The target is small ribosomal subunit protein bS6 from Bacillota, possibly a single domain of it: MRNYELLYIVKPTLDDEAREATLNKIKDIITSANGEVGEVDVWGSRKLAYPIQKFRDGVYTLVNFKADVDFPKELDRRLKIAEDVIRHVIVAQDEK

The starting binder is a nanobody (VHH) of 125 residues: QVQLQESGGGLVQAGGSLRLSCAASGRTSSIYGMGWFRQAPGKEREFVAAIELVIDTTKYVDSVKGRFTISRDNSKNTVYLEMNSLKPEDTAVYYCGAGHSLRLPSNYRVDPNYWGQGTQVTVSS

This is the structural model for those sequences.
Amino acid sequence: MRNYELLYIVKPTLDDEAREATLNKIKDIITSANGEVGEVDVWGSRKLAYPIQKFRDGVYTLVNFKADVDFPKELDRRLKIAEDVIRHVIVAQDEK
Amino acid sequence: QVQLQESGGGLVQAGGSLRLSCAASGRTSSIYGMGWFRQAPGKEREFVAAIELVIDTTKYVDSVKGRFTISRDNSKNTVYLEMNSLKPEDTAVYYCGAGHSLRLPSNYRVDPNYWGQGTQVTVSS
Repeated sequence: MRNYELLYIVKPTLDDEAREATLNKIKDIITSANGEVGEVDVWGSRKLAYPIQKFRDGVYTLVNFKADVDFPKELDRRLKIAEDVIRHVIVAQDEK
Repeated sequence: QVQLQESGGGLVQAGGSLRLSCAASGRTSSIYGMGWFRQAPGKEREFVAAIELVIDTTKYVDSVKGRFTISRDNSKNTVYLEMNSLKPEDTAVYYCGAGHSLRLPSNYRVDPNYWGQGTQVTVSS
């Protein structure tokens, strides 16, 4: 099991219920793969460095998780097709 | 090891501008955030600005919003702080920090793993 950070950005047009549903789907993807969800840090609405899908803002959430080394590719694949997620990045947090 | 080297400090009149640079060298492949902090005489070091290096998320302390801009040069592992409309209260030693997390510093929640030696910025009235 390795430590990861996921930063994902959802459309600014989502209401609170839709944002919570997206977070819960992500948690379920992780736990269904025997991963462990750690800290969830909602940064809130922030301006994008550049427009994505013509949005100039998005709602940012950072999720710490533990998972097997092969799992981040699956999470990446699932997030690429999630309609409400406009950008994401997954990075390993293992000791240097 | 990661080494950080600041440059660009100096003396400037109020209303003026300076550009700080921080170059990272060494084992930089796991550095995902870089930023600027400052320490005025008799005060604690405070966060100024940071950039997350994968998707370029930025954060600024309120007192510098609209005046300071953080940016980076991907090819050189270098971040910049453009400081405009400088005020005497901006006088401080400015430190570059770098870290392994995508989290940006906020109220000292995430400290950088690496620090530069600092560069003096003095703004005269």

The site lies mostly on the target's strands. It combines hydrophobic residues (L7, W43, Y60, L62, V89, V91) with acidic ones (E5, E39, D41) and the basic R46. The nanobody meets it mainly through its CDR2 and CDR3 loops, with Y32 contributing from CDR1. Numbering runs sequentially along each chain, without an antibody scheme.

Every structure and binding effect here is a computer prediction, not a measurement. Each step mutates the working design, the best so far, and is compared with it.

Q: What do Y32L in CDR1 and T58S in CDR2 do together?

A: They are predicted to be harmful, so both are dropped. Binder Y32 rests against target V91, and the backbone of binder T58 hydrogen-bonds to target R46. The variant cannot be placed reliably on the target. Leucine lacks the aromatic ring and serine lacks a methyl group, but the pair does not reveal which loss matters.

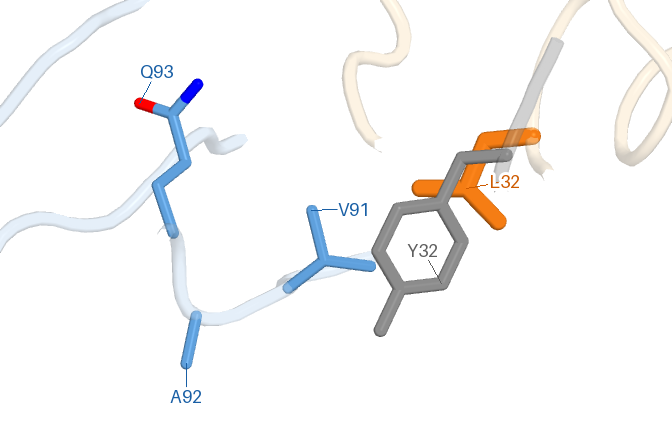
Y32L beside target V91, A92 and Q93, with the old side chain in gray, the new one in orange and target residues in blue. Throughout, dashed lines are the polar contacts of just the one model drawn; the text goes by what most predictions agree on, which may be fewer bonds.

Q: How does E52V in CDR2 fare?

A: It is predicted to strengthen binding and enters the working design. Neither glutamate nor valine holds a lasting contact with the target. Elsewhere, binder L104 comes to lie against target W43, while binder T57 leaves it. Removing the charge may let the loops settle differently, though that is an inference.

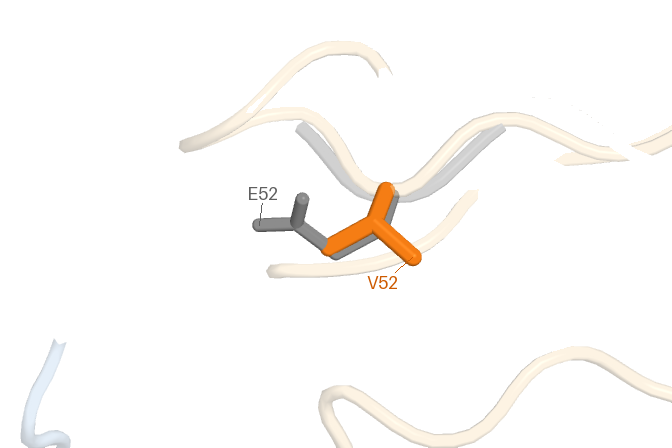
Close-up of E52V, with no target residue near enough to draw.

Q: What happens with H100R and L102M, both in CDR3?

A: The pair is predicted to be beneficial, and both are carried forward. Binder R100 keeps the backbone hydrogen bond to target Q93 and trades histidine's contact with target K96 for packing and a salt bridge with target E95. Binder M102 keeps the backbone bond to target E5. Where leucine touched target V89 and V91, methionine touches E5, L7, L62 and V91. Binder R103 loses a salt bridge to target E5.

A positive charge suits the target's acidic tail, and a flexible nonpolar chain suits its hydrophobic patch, but this step cannot divide the credit.

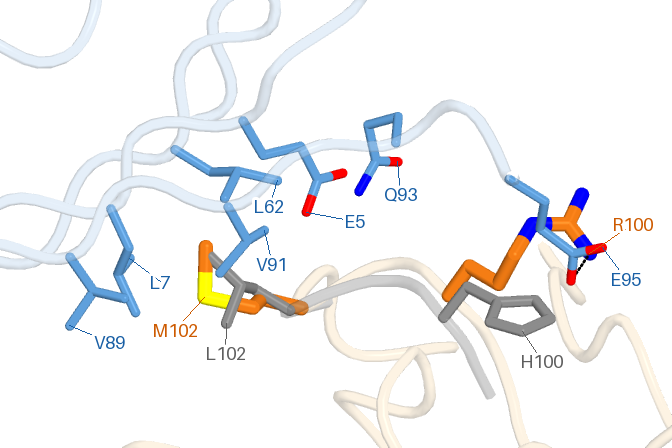
L102M and H100R with target E5, L7, L62, V89, V91, Q93 and E95.

Q: What is the effect of P112M in CDR3?

A: The variant is expected to be a stronger binder and becomes the working design. Neither residue engages the target consistently, so contacts do not explain the gain. Replacing proline frees the backbone, which might help the loop take its bound shape.

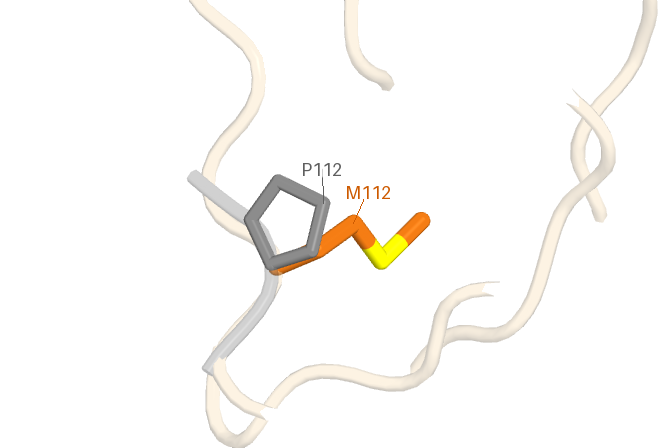
Close-up of P112M, with no target residue within drawing range.

Q: How does L104R in CDR3 compare?

A: It is predicted to be strongly deleterious and is discarded. Binder L104 lies against the ring of target W43, whereas the arginine variant has no dependable bound model. A long, charged side chain probably fits this nonpolar contact poorly, and it could be repelled by nearby target R46.

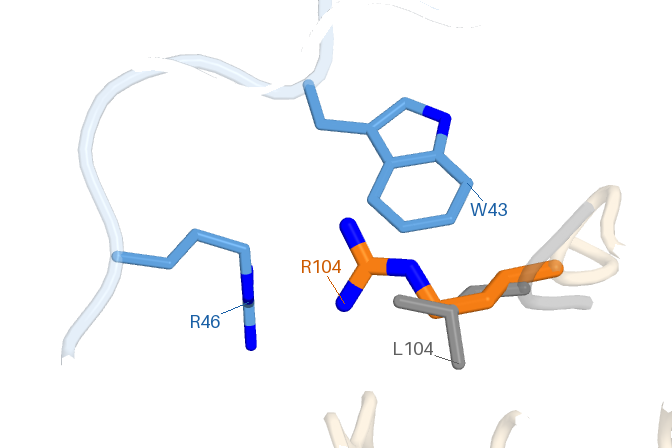
L104R next to target W43 and R46.

Q: What follows from R109K in CDR3?

A: It is predicted to weaken binding, so arginine stays. Binder R109 forms a salt bridge with target E39, while lysine finds no regular partner. Both are positive, which suggests that arginine's longer reach and broad guanidinium group are needed to hold this bridge.

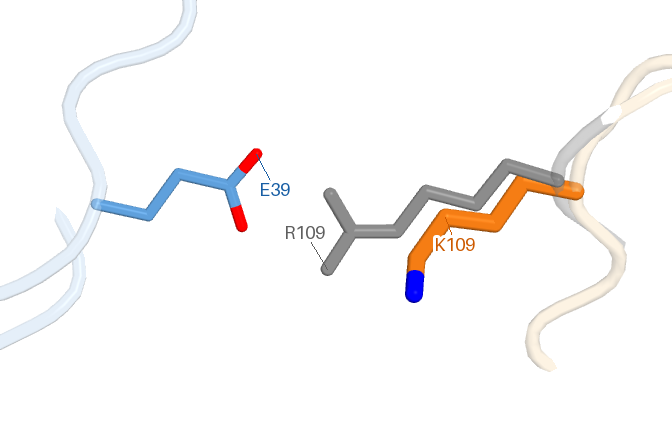
R109K with target E39.

Q: And R103K, in the same loop?

A: This variant is inferior by the score and is not kept. Like arginine, lysine at binder position 103 pairs with target E39 and D41 and leans on L62, but it loses the hydrogen bond to target N64. Binder M102 also loses target V89, and binder R109 loses its bridge to target E39. Arginine can donate hydrogen bonds in more directions, and may thereby steady the surrounding loop.

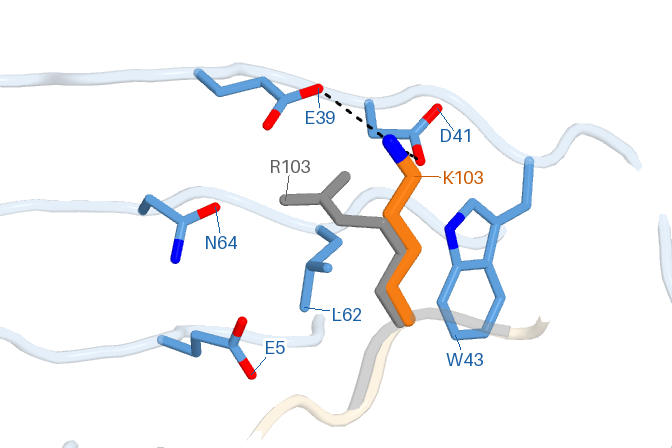
R103K among target E5, E39, D41, W43, L62 and N64.

Q: What does M102I do in CDR3?

A: It is predicted to be harmful, and methionine remains. In the working design, binder M102 now spans target E5, L7, L62, V89 and V91. Isoleucine keeps the backbone bond to E5 and the other packing, but misses V89. Binder T57 also loses a hydrogen bond to target R46. A shorter chain, branched near the backbone, probably covers this patch less well.

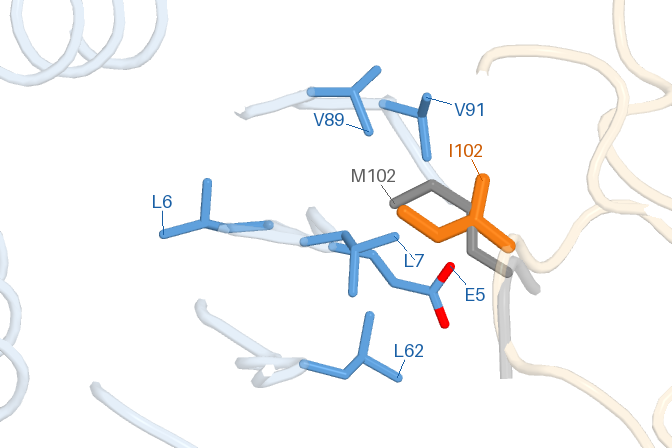
M102I against target E5, L6, L7, L62, V89 and V91.

Q: How does T57Y in CDR2 turn out?

A: It is predicted to weaken binding greatly and is set aside. Binder T57 hydrogen-bonds to target R46 and touches Y60. Tyrosine does both and adds packing against target W43 and R46, but neighbouring binder T58 loses its backbone bond to R46. The bulky ring may push the loop out of position, a reminder that extra contacts need not improve a design.

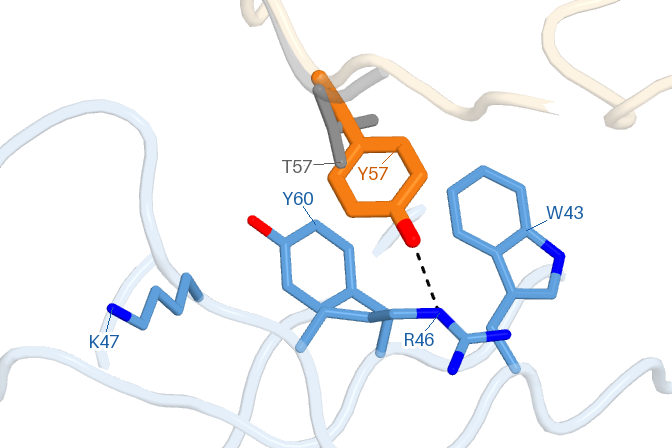
T57Y with target W43, R46, K47 and Y60.

Q: What comes of S101N in CDR3?

A: The variant is expected to be a much weaker binder, so serine stays. The hydrogen bond from binder S101 to target E5 disappears, and asparagine only grazes target E5 and Q93. Although asparagine is also polar, the spacing here seems to suit a short hydroxyl side chain.

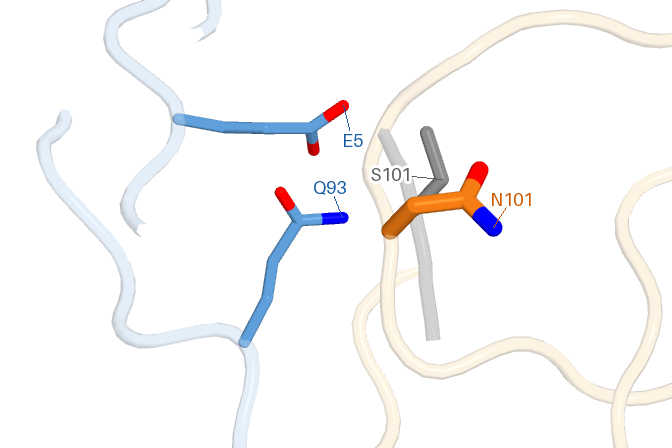
S101N beside target E5 and Q93.

Q: What about Y32H in CDR1?

A: It is predicted to be neutral, and the working design keeps tyrosine. Binder Y32 touches target V91 and by now also hydrogen-bonds to the backbone of target A92. Histidine retains only the V91 contact, while binder Y114 gains a hydrogen bond to target E95. A ring against V91 may be enough, or the new bond may offset the lost one.

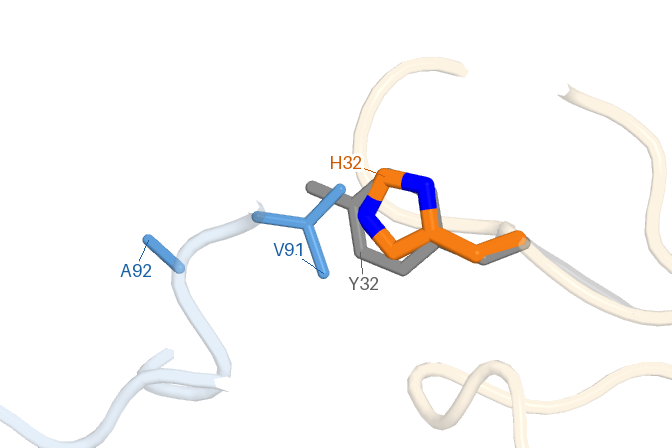
Y32H with target V91 and A92.

Q: What do K59S in CDR2 and R100H in CDR3 do as a pair?

A: They are predicted to be harmless but bring no gain, so neither is adopted. Binder position 59 only brushes target R46 with either side chain. Binder R100, which now packs and forms a salt bridge with target D94, loses both interactions as histidine, though the backbone bond to target Q93 survives. The bridge therefore looks dispensable, unless removing the lysine near R46 compensates.

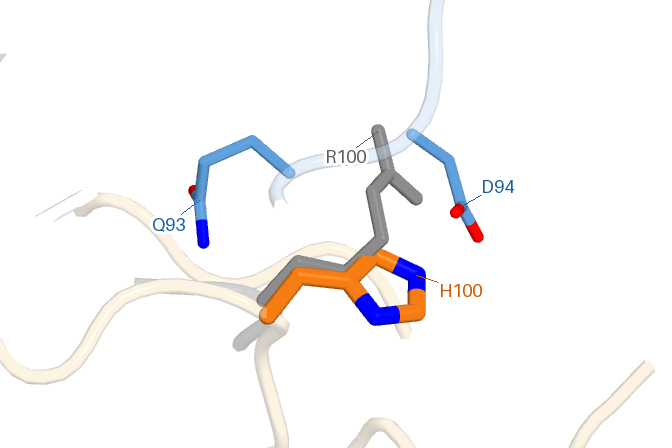
R100H beside target Q93 and D94.

Q: How does V54I in CDR2 fare?

A: It is about equal by the score, and valine is retained. Either residue at binder position 54 sits against target V89. Both are branched and nonpolar, and the extra carbon appears to fit without finding a new partner.

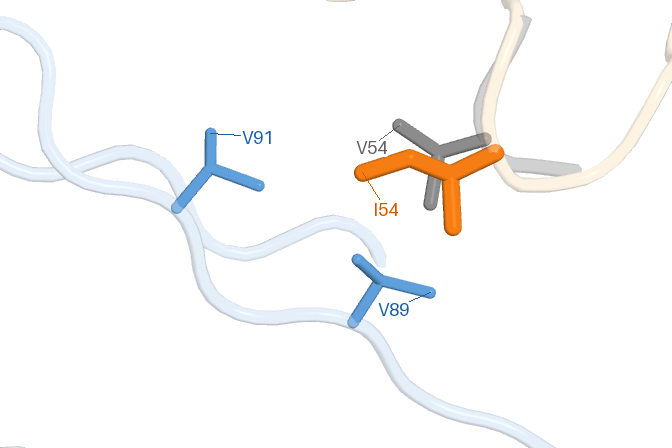
V54I near target V89 and V91.

Q: What happens when S101R and M102Y are combined in CDR3?

A: The combination is predicted to be highly deleterious and is dropped. Binder S101 and M102 both hydrogen-bond to target E5, and M102 covers the hydrophobic patch. With the two mutations, the model settles on no trustworthy arrangement. Larger side chains may crowd this closely fitted stretch, but neither can be blamed alone.

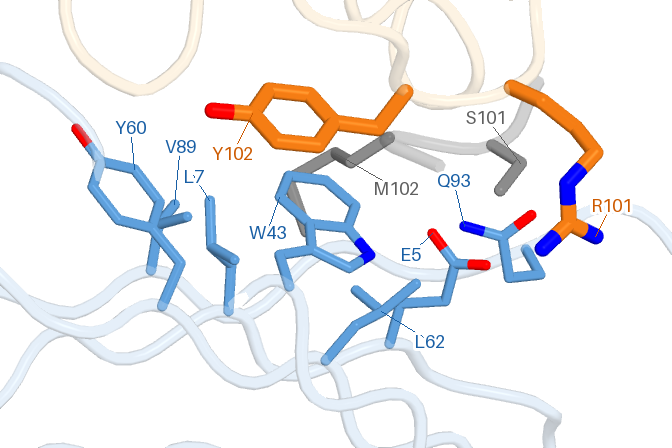
M102Y and S101R amid target E5, L7, W43, Y60, L62, V89 and Q93.

Q: What is the effect of D56S in CDR2?

A: It is predicted to be neutral, so aspartate stays. Binder position 56 makes only glancing contact with target A49, before and after. Binder T57 loses its hydrogen bond to target R46, which suggests that neither this bond nor the charge at position 56 is essential.

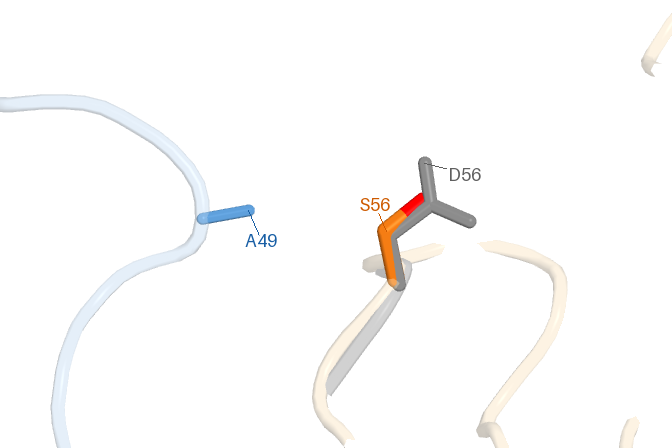
D56S next to target A49.

Q: How do Y32E in CDR1 and R103N in CDR3 perform together?

A: They are predicted to be very harmful, and neither is kept. No reliable complex emerges. Binder Y32 had contacted target V91 and A92, and binder R103 had engaged target E39, D41, L62 and N64. Glutamate would put a charge beside nonpolar V91, while the short, neutral asparagine cannot form salt bridges. Either change could account for the result.

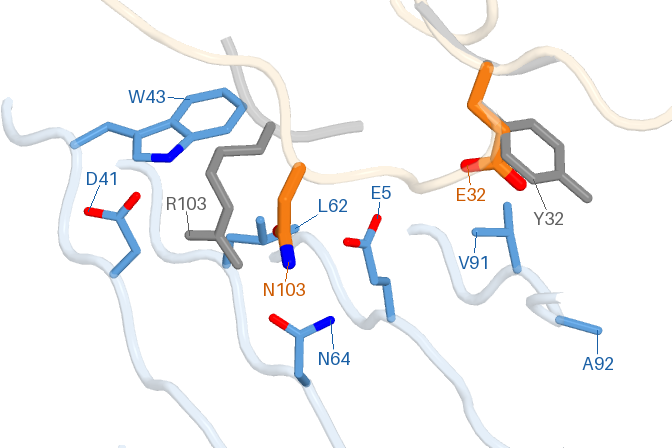
R103N and Y32E laid onto the earlier design's pose, with target E5, D41, W43, L62, N64, V91 and A92.

Q: What does R109E do in CDR3?

A: The variant is expected to be a weaker binder and is not adopted. The salt bridge from binder R109 to target E39 is lost, and glutamate makes no lasting contact. Like charges may repel, but lysine also fell short here, so the shared explanation is probably the missing arginine bridge.

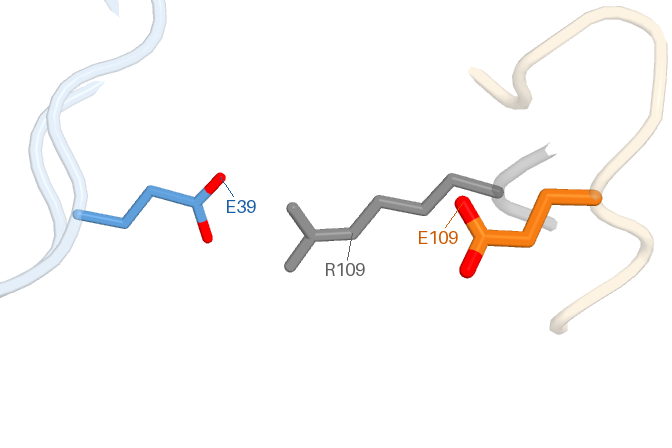
R109E with target E39.

The best design overall carries E52V, H100R, L102M and P112M. It is far superior to the start by the score, and its interface is predicted with confidence.

Its sequence is: QVQLQESGGGLVQAGGSLRLSCAASGRTSSIYGMGWFRQAPGKEREFVAAIVLVIDTTKYVDSVKGRFTISRDNSKNTVYLEMNSLKPEDTAVYYCGAGRSMRLPSNYRVDMNYWGQGTQVTVSS

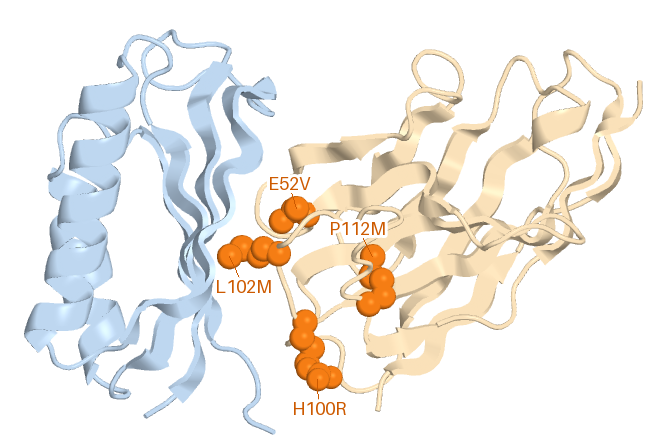
The final complex, with the target in pale blue, the binder in pale orange and side chains that differ from the start as orange spheres.

For this target, the predictions favor an interface centred on binder positions 101 to 104. They prefer a small serine at 101 to hydrogen-bond with target E5, and a flexible methionine at 102 to cover target L7, L62, V89 and V91. Arginine at 103 serves target E39, D41 and N64, and a nonpolar leucine at 104 meets target W43. A second arginine, at binder position 109, pairs with target E39.

Around that core, the models favor a ring at binder position 32 against target V91, valine or isoleucine at 54 against target V89, and a compact residue at 57 that preserves the backbone bond from binder T58 to target R46. Valine at 52 and methionine at 112 are predicted to help without steady contact, while binder positions 56, 59 and 100 appear tolerant of the changes tried. The predictions argue against bulk at 57 or 101, isoleucine at 102, arginine at 104, and replacing the arginines at 103 and 109, even with lysine.